An exposed tryptophan is the landmark of this site: it sits on a strand of the target, a DUF2262 domain-containing protein from Verrucomicrobiaceae, with acidic side chains close by. The binder is a nanobody, a single antibody domain that makes contact mainly through three loops, CDR1, CDR2 and CDR3. Structures and binding changes alike are a computational model's predictions; nothing here was observed in an experiment.

Target sequence: MPPVPHSQIFEQFVWDNELPEWSTLDGVYRGHPENEIEVALVGDSERTLDWADFLQMSEAAWHLLMAHETRMLRDFATEIHHKHQAYFGDRWKRTSEDLLSELSLRLVCFYADGSAHLWYSGTAAFNHLDVDLGLDSDLRVTEVRFDG

Starting nanobody sequence: QVQLVESGGGPVEAGGSLRLSCAASGRLSYRSALAWFRQAPGKEREFLSVLRWARGRTSIADSVKGRFTMSRDPAKITVYLQMNGLKPEDTAVYYCAAGEYKPGSTTLDPSDVDDWGQGTQVTVSS

Co-folded model of the target and the binder:
């Protein structure tokens, strides 16, 4: 097994050791005041990965995402609200802003092609469903999903 | 609670192939894992494969590696077990299972399973 790479922002990395090629590197970010956020670097079994480069790119992507997270959520607030109404109907009487305040980021997955997923836990307003955002390699949101 | 409904089982001749499906509904989370197990008559349940839902990555038991493959369709919240080169000893009830993964694990222990499907019978004739 190769040694766990050093990160300046993520800690407690563990290899998810199914194959000799190392398929996933799991860690945490503890800099958020209210909760730790899980981080996963998800490998690509179809290609040889330079895991140090993958980590470096993921760290850069992390900084961009954290700097723009609130704006990113607001850019898709109408879609989140529309899907919430489709799941739960109008009886909840929540604004888009109210719904966004009910989401907590729990996991960020980075993929070898530069894409990502952001996983948010919902509160009672979401019946505790997760909301996940799929991002393309330019870190633009391309998918909003309720899981469950 | 996650509701799991398996389908795609049935009789098949040795050497043949089947694809099992497991449609999941309910509360999947970022820690959810979906797995396939089987139970042959008179034997304990055997772990076959697990998929860590948020990550989309699978692990498969050595006993079936090369013949069985697990995959998912996230839009349908469905996982599949593709079974090739079937043998009479693959005859069993196949179960879908849901639980939470443990970091660093390539399996899902039956004691960590929160929800089981009802099972689908696979019968491989010679």
């Amino acid at each position: 097994m190769p040694p766990v790479p050093h990160s300046q922002i993520f800690e407690q990395f563990v290899w998810d050791n199914e194959l000799p090629e190392w398929s996933t590197l799991d860690g945490v970010y503890r800099g958020h005041p209210e909760n730790e956020i899980e981080v996963a670097l998800v490998g690509d079994s179809e290609r040889t990965l330079d895991w140090a480069d993958f980590l470096q790119m993921s760290e850069a992507a992390w900084h961009l995402l954290m700097a723009h997270e609130t704006r990113m959520l607001r850019d898709f607030a109408t879609e989140i609200h529309h899907k919430h109404q489709a799941y739960f109907g109008d009886r909840w009487k929540r604004t888009s802003e109210d719904l966004l305040s009910e989401l907590s980021l729990r996991l960020v997955c980075f993929y070898a092609d530069g894409s990502a997923h952001l996983w948010y836990s919902g509160t009672a307003a979401f019946n505790h469903l997760d909301v996940d955002l799929g991002l393309d390699s330019d870190l633009r949101v391309t998918e909003v999903r309720f899981d469950g | 609670q996650v509701q799991l409904v398996e389908s795609g089982g049935g009789p098949v001749e040795a050497g043949g192939s089947l694809r099992l499906s497991c449609a999941a509904s309910g509360r999947l989370s970022y820690r959810s894992a979906l797995a396939w197990f089987r139970q042959a008559p008179g034997k304990e349940r055997e772990f076959l494969s697990v998929l860590r839902w948020a990550r989309g990555r699978t692990s498969i038991a050595d006993s079936v590696k090369g013949r069985f493959t697990m995959s998912r369709d996230p839009a349908k919240i469905t996982v599949y077990l593709q079974m090739n080169g079937l043998k009479p000893e693959d005859t069993a009830v196949y179960y879908c299972a849901a639980g939470e993964y443990k970091p660093g694990s390539t399996t899902l222990d039956p004691s960590d399973v929160d929800d089981w499907g009802q099972g689908t019978q696979v019968t491989v004739s010679s």

Residues are numbered sequentially along each chain, not by an antibody scheme. The landmark is the target's Trp119. In the starting model, the binder's Tyr30 (CDR1) and its Trp53 and Ala54 (CDR2) lie against it. Around them, binder arginines meet target acids: Arg31 pairs with Glu38, Arg52 with Asp16 and Asp26, and Arg55 with Asp26 and Glu38. Each variant below is compared with the template, meaning the best design so far.

What happens if L28T + R55D changes CDR1 and CDR2 together? Binder Leu28 sits only at the fringe of the target's Asp130, Asp147 and Gly148. Arg55 does much more, forming salt bridges with Asp26 and Glu38 and resting on Ala40 and Leu107. The pair is predicted to impair binding severely, and the template stays. The model finds no dependable placement, so there are no new contacts to read. One likely factor is that an aspartate at 55 would face target acids with the same charge, though L28T may contribute too.

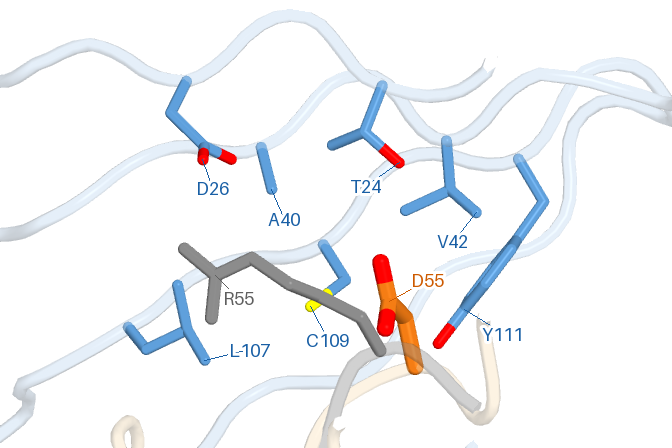
Close-up of R55D laid onto the earlier design's pose, with the old side chain gray, the new one orange and target residues including Asp26, Ala40 and Leu107 blue. Throughout, dashed lines are the polar contacts of just the one model drawn; a bond that most other predictions lack is treated as absent in the text.

Ala54, in CDR2, lies against the target's Trp119. Could the longer, still nonpolar side chain of A54M use that surface? The modelled interaction gets far weaker, and the template is kept. Again the model cannot settle on a pose. Methionine is greasy enough for a tryptophan neighbor, so its size is the likelier problem.

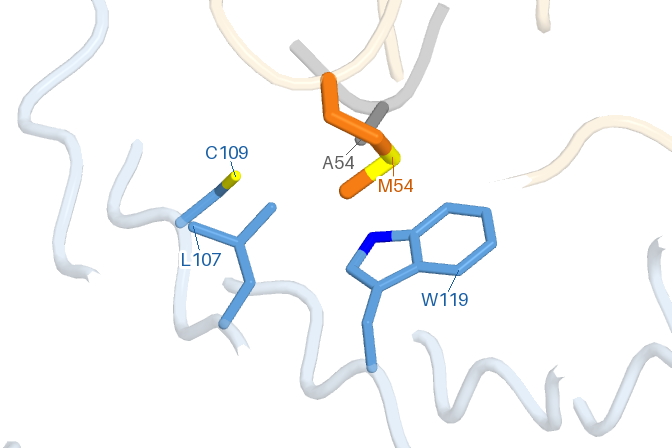
Close-up of A54M near the target's Leu107, Cys109 and Trp119.

What about a smaller step at the same place, A54T? Threonine is only modestly larger than alanine but brings a hydroxyl to the contact with Trp119. This variant too is predicted to impair binding by a wide margin, so alanine remains in the template. No reliable pose emerges. Methionine and threonine differ in polarity but both are bulkier than alanine, which suggests that room is tight here.

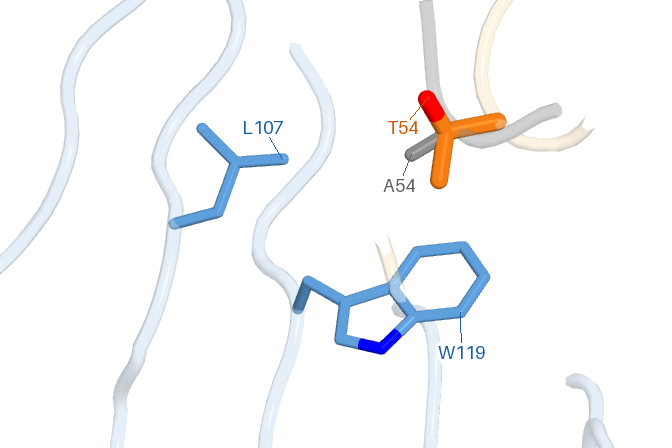
Close-up of A54T near the target's Leu107 and Trp119.

Now consider S29N in CDR1. Ser29 makes only marginal contact with the target's Trp119 and Asp130. Does a larger polar side chain matter at such an edge? The modelled interaction gets stronger, and S29N joins the template. Yet Asn29 itself only grazes Asp130. Elsewhere, binder Arg27 now reaches Leu129, while binder Tyr101 loses its hydrogen bond to Glu38. These contacts do not clearly explain the gain.

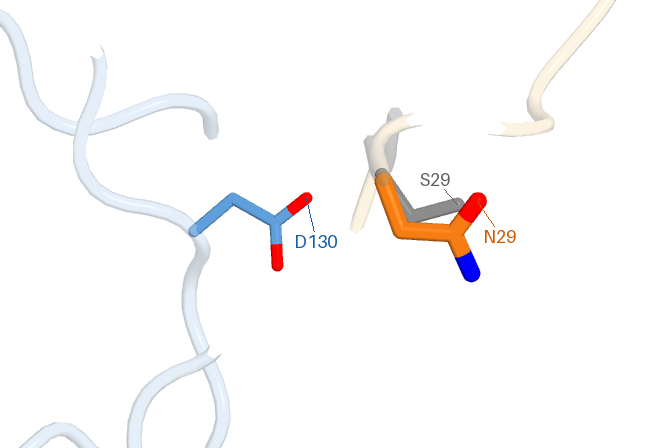
Close-up of S29N near the target's Asp130.

Arg57, in CDR2, rests on the target's Val42, and its side chain hydrogen-bonds to the backbone of Gly43. Would an aromatic residue that can still hydrogen-bond, as in R57Y, serve as well? Binding is predicted to be impaired, and the template keeps its arginine. Tyr57 does find partners: a hydrogen bond to Asn17 and contact with Trp22. Those apparently do not repay the loss of arginine's charge and its earlier contacts.

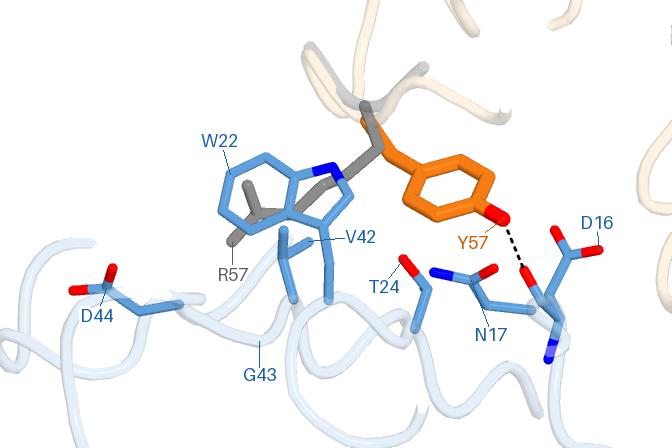
Close-up of R57Y near the target's Asn17, Trp22, Val42 and Gly43.

At the CDR1 edge, Arg27 hydrogen-bonds to both the backbone and the side chain of the target's Asn127 and lies against Leu129. What does R27W do, trading charge for a broad aromatic surface? Predicted binding is essentially unchanged, and the template stays as it is. Trp27 touches Tyr87, Phe88, Asn127, Leu129 and Gly148, and still hydrogen-bonds to the backbone of Asn127. The wider contact may roughly offset the lost charge.

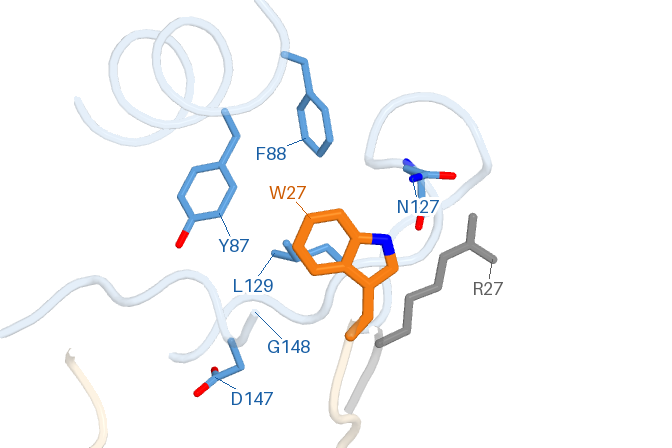
Close-up of R27W near the target's Tyr87, Phe88, Asn127 and Leu129.

Return to Arg57, with its contact to Val42 and its hydrogen bond to the Gly43 backbone. If the replacement is R57F, an aromatic ring without a hydroxyl, what follows? The modelled interaction becomes far weaker, and the substitution is not carried forward. Phe57 meets Trp22, but the whole pose shifts, and binder Arg27 trades Leu129 for His128. Phenylalanine has neither arginine's charge nor any side-chain hydrogen bond to offer, a plausible reason for the large loss.

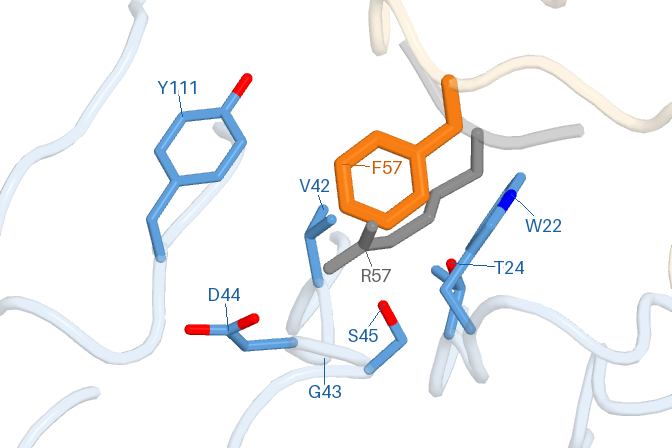
Close-up of R57F near the target's Trp22, Val42 and Gly43.

Arg27 still holds Asn127 through two hydrogen bonds and touches Leu129. How does the site respond when its charge is reversed by R27E? The variant is predicted to impair binding, so arginine stays in the template. Glu27 has only marginal contact with Asn127 and His128, and binder Arg55 loses its contact with Val42. The missing hydrogen bonds to Asn127 are the most visible likely cause.

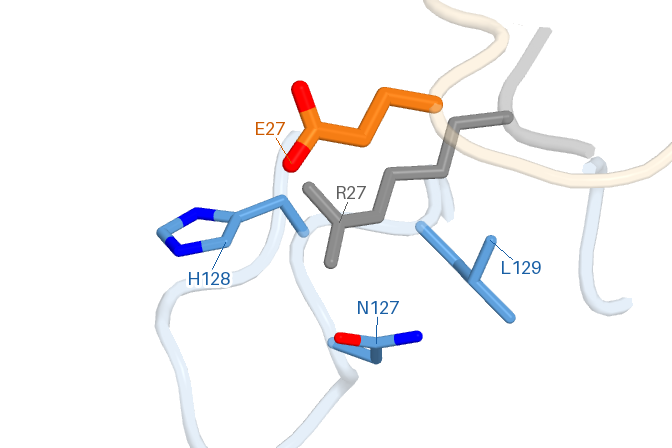
Close-up of R27E near the target's Asn127, His128 and Leu129.

Pro103 belongs to CDR3 and makes only slight contact with the target's Val14 and Asp26. Does P103G, which removes the ring, make much difference? The modelled interaction gets far weaker, and proline is retained. The model offers no trustworthy pose. So few direct contacts cannot account for so large a drop; glycine's greater flexibility may leave the loop less well held.

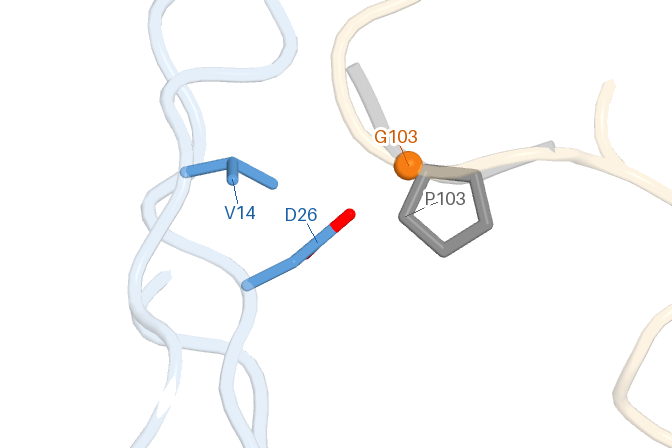
Close-up of P103G near the target's Val14 and Asp26.

Tyr30, in CDR1, lies across Glu38, Arg106, Leu107 and Trp119 of the target, while its backbone hydrogen-bonds to Asp130. Pro103 remains at its marginal spot near Val14 and Asp26. What if both become lysine, Y30K + P103K? Binding is predicted to suffer badly, and neither substitution is kept. With no settled pose, the new contacts are unknown. Losing the aromatic ring at 30 is a plausible factor, but the two effects cannot be separated here.

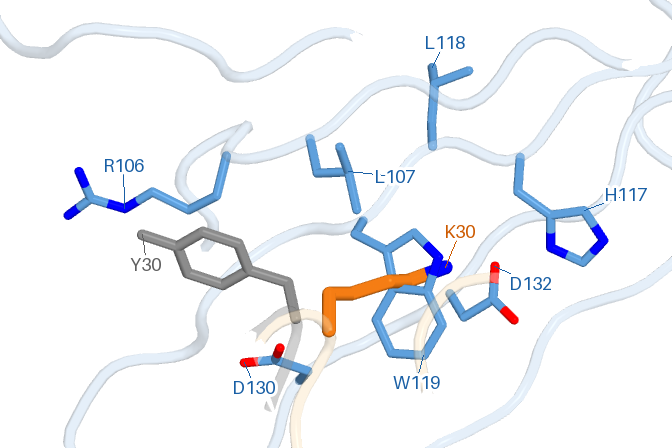
Close-up of Y30K laid onto the earlier design's pose, near the target's Arg106, Leu107, Trp119 and Asp130.

Y30S tests the same tyrosine alone, replacing a large ring that covers Leu107 and Trp119 with a small hydroxyl-bearing side chain. Can the rest of the interface compensate? According to the model it cannot: the interaction is much weaker, and the template stands. No convincing pose is found. Serine is probably too small to cover the surface tyrosine occupies.

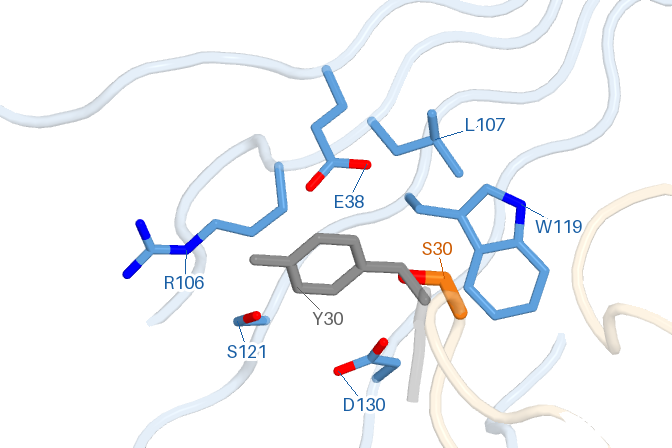
Close-up of Y30S laid onto the earlier design's pose, near the target's Glu38, Leu107, Trp119 and Asp130.

Next comes Y30T + S105Y, which removes the ring from CDR1 and adds one in CDR3. Tyr30 keeps the broad contacts already described, whereas Ser105 only brushes the target's Asp16. Does an aromatic at 105 make up for one lost at 30? The pair is predicted to impair binding severely and is set aside. The pose is again unresolved. The loss of the ring at 30 may matter most, but this variant does not isolate it.

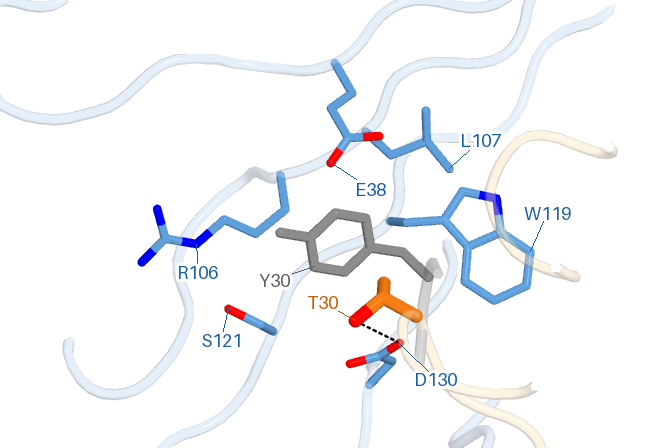
Close-up of Y30T near the target's Glu38, Arg106, Leu107 and Trp119.

Suppose position 30 stays aromatic but grows larger, as in Y30W. Is a ring beside Leu107 and Trp119 enough? The modelled interaction drops sharply, and tyrosine remains in the template. Here too the model commits to no pose. Aromatic character alone does not suffice; tryptophan's extra bulk may not fit the space that tyrosine fills.

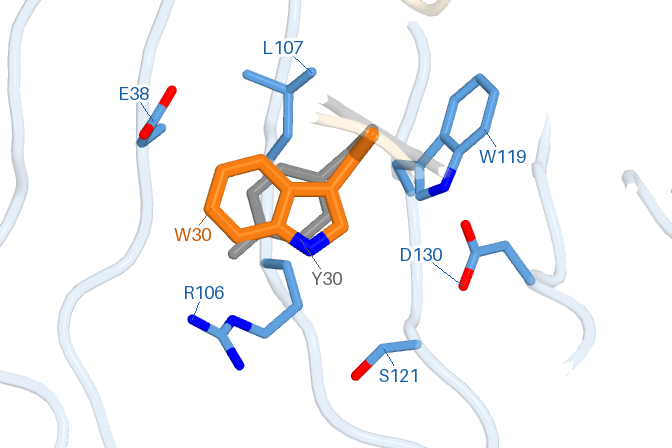
Close-up of Y30W near the target's Glu38, Arg106, Leu107 and Trp119.

S59N + T106Y enlarges one side chain in CDR2 and another in CDR3. Ser59 just reaches the target's Asn17, and Thr106 rests against that same residue. What do the larger polar groups bring? The pair is predicted to improve binding, and both substitutions enter the template. Asn59 now hydrogen-bonds to Asn17, and Tyr106 lies against it. Farther away, binder Arg27 gains contact with His128 and binder Pro74 with Arg145. Fuller contact around Asn17 may help, but the credit cannot be divided between the two.

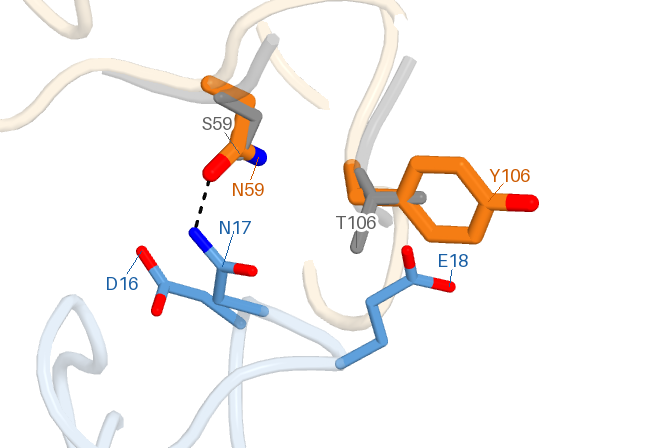
Close-up of S59N + T106Y near the target's Asp16, Asn17 and Glu18.

In this template Arg27 hydrogen-bonds to the backbone of Asn127 and touches His128 and Leu129. What does R27K change, given that lysine keeps the positive charge on a slimmer side chain? The modelled interaction gets stronger, and lysine is carried forward. Lys27 keeps the backbone hydrogen bond and lies against Asn127. In CDR3, Tyr101 gains a hydrogen bond and contact with Asp16, and Pro103 reaches Asp26. Retained charge and hydrogen bonding fit the result, but do not by themselves show why lysine surpasses arginine.

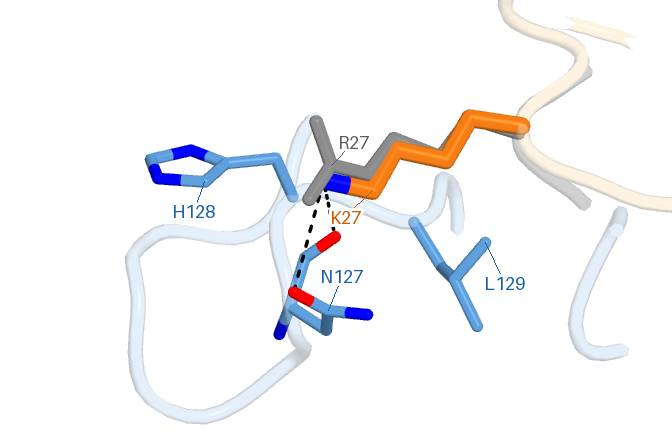
Close-up of R27K near the target's Asn127, His128 and Leu129.

Arg31, in CDR1, has one clear partner, a salt bridge with the target's Glu38. How much rests on it when R31A removes the charge? Binding is predicted to be impaired severely, and the template keeps Arg31. Ala31 has no lasting contact with the target. The variant also relieves a crowding of like charges between binder Arg72 and target Arg145, but that does not rescue it. The lost salt bridge is the likely reason.

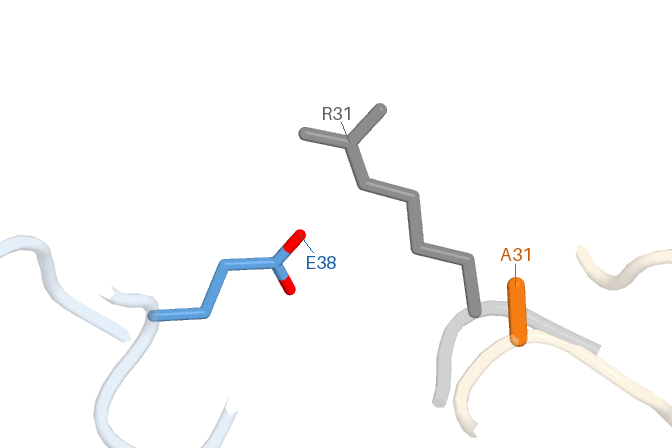
Close-up of R31A near the target's Glu38.

Gly104, in CDR3, hydrogen-bonds to the target's Asp16 through its backbone. Can G104S add a small side chain without disturbing that? The modelled interaction gets far weaker, and glycine stays. Ser104 touches Val14, but the backbone hydrogen bond is gone. So are the hydrogen bond from binder Asn59 to the Asp16 backbone and the contact between binder Pro103 and Asp26. Even a small side chain may be too much here.

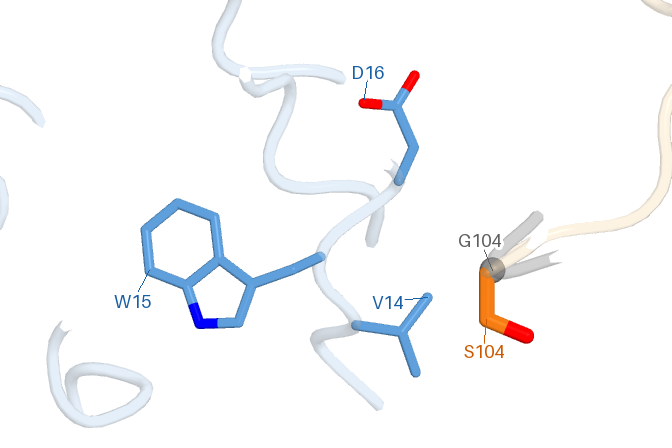
Close-up of G104S near the target's Val14, Trp15 and Asp16.

The overall best is therefore the template carrying S29N, S59N, T106Y and R27K. Its predicted binding is far better than the starting design's, though the model is only moderately confident in the interface.

Final nanobody sequence: QVQLVESGGGPVEAGGSLRLSCAASGKLNYRSALAWFRQAPGKEREFLSVLRWARGRTNIADSVKGRFTMSRDPAKITVYLQMNGLKPEDTAVYYCAAGEYKPGSYTLDPSDVDDWGQGTQVTVSS

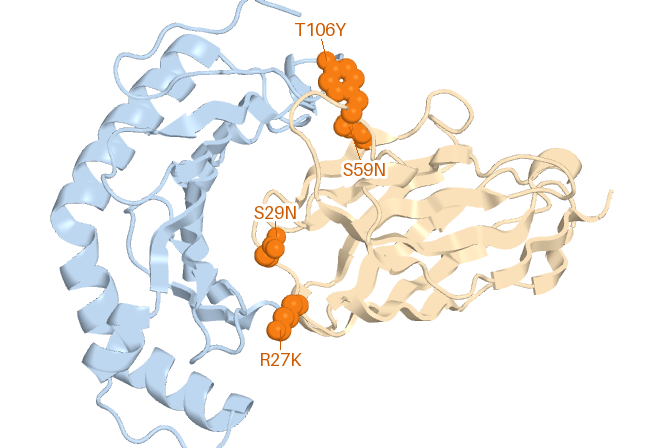
The whole final complex, with the target pale blue, the binder pale orange and the side chains that differ from the start shown as orange spheres.

What does this target want from a binder? The predictions favor a tyrosine at binder position 30, covering Leu107 and Trp119. Serine and tryptophan each fare far worse there, as do lysine and threonine in paired variants. Beside it, position 54 favors alanine, since both larger residues tried are predicted to be costly.

Around this center, the target's acids call for positive charge. Arg31 appears important for its salt bridge with Glu38. Arg55 pairs with Asp26 and Glu38, and an acid there looks unwise, although that test also changed Leu28. Arg52 pairs with Asp16 and Asp26 in the final model but is never varied. Position 57 favors arginine over tyrosine and, more strongly, over phenylalanine. In the final model, its side chain hydrogen-bonds to the Trp22 backbone.

At position 27, lysine is predicted to be best, arginine and tryptophan are about equal, and glutamate is worse. A side chain that can hydrogen-bond to the Asn127 backbone seems useful.

In CDR3, the predictions favor keeping Pro103 and Gly104: glycine at 103 and serine at 104 both cost a great deal. Asn59 and Tyr106 suit the region around Asp16, Asn17 and Glu18 as a pair, with their separate contributions unknown. Asn29 is also favored, for reasons the contacts leave open. The main things to avoid are extra bulk at 54 or 104, loss of the tyrosine at 30, and loss of positive charge at 31 or 57.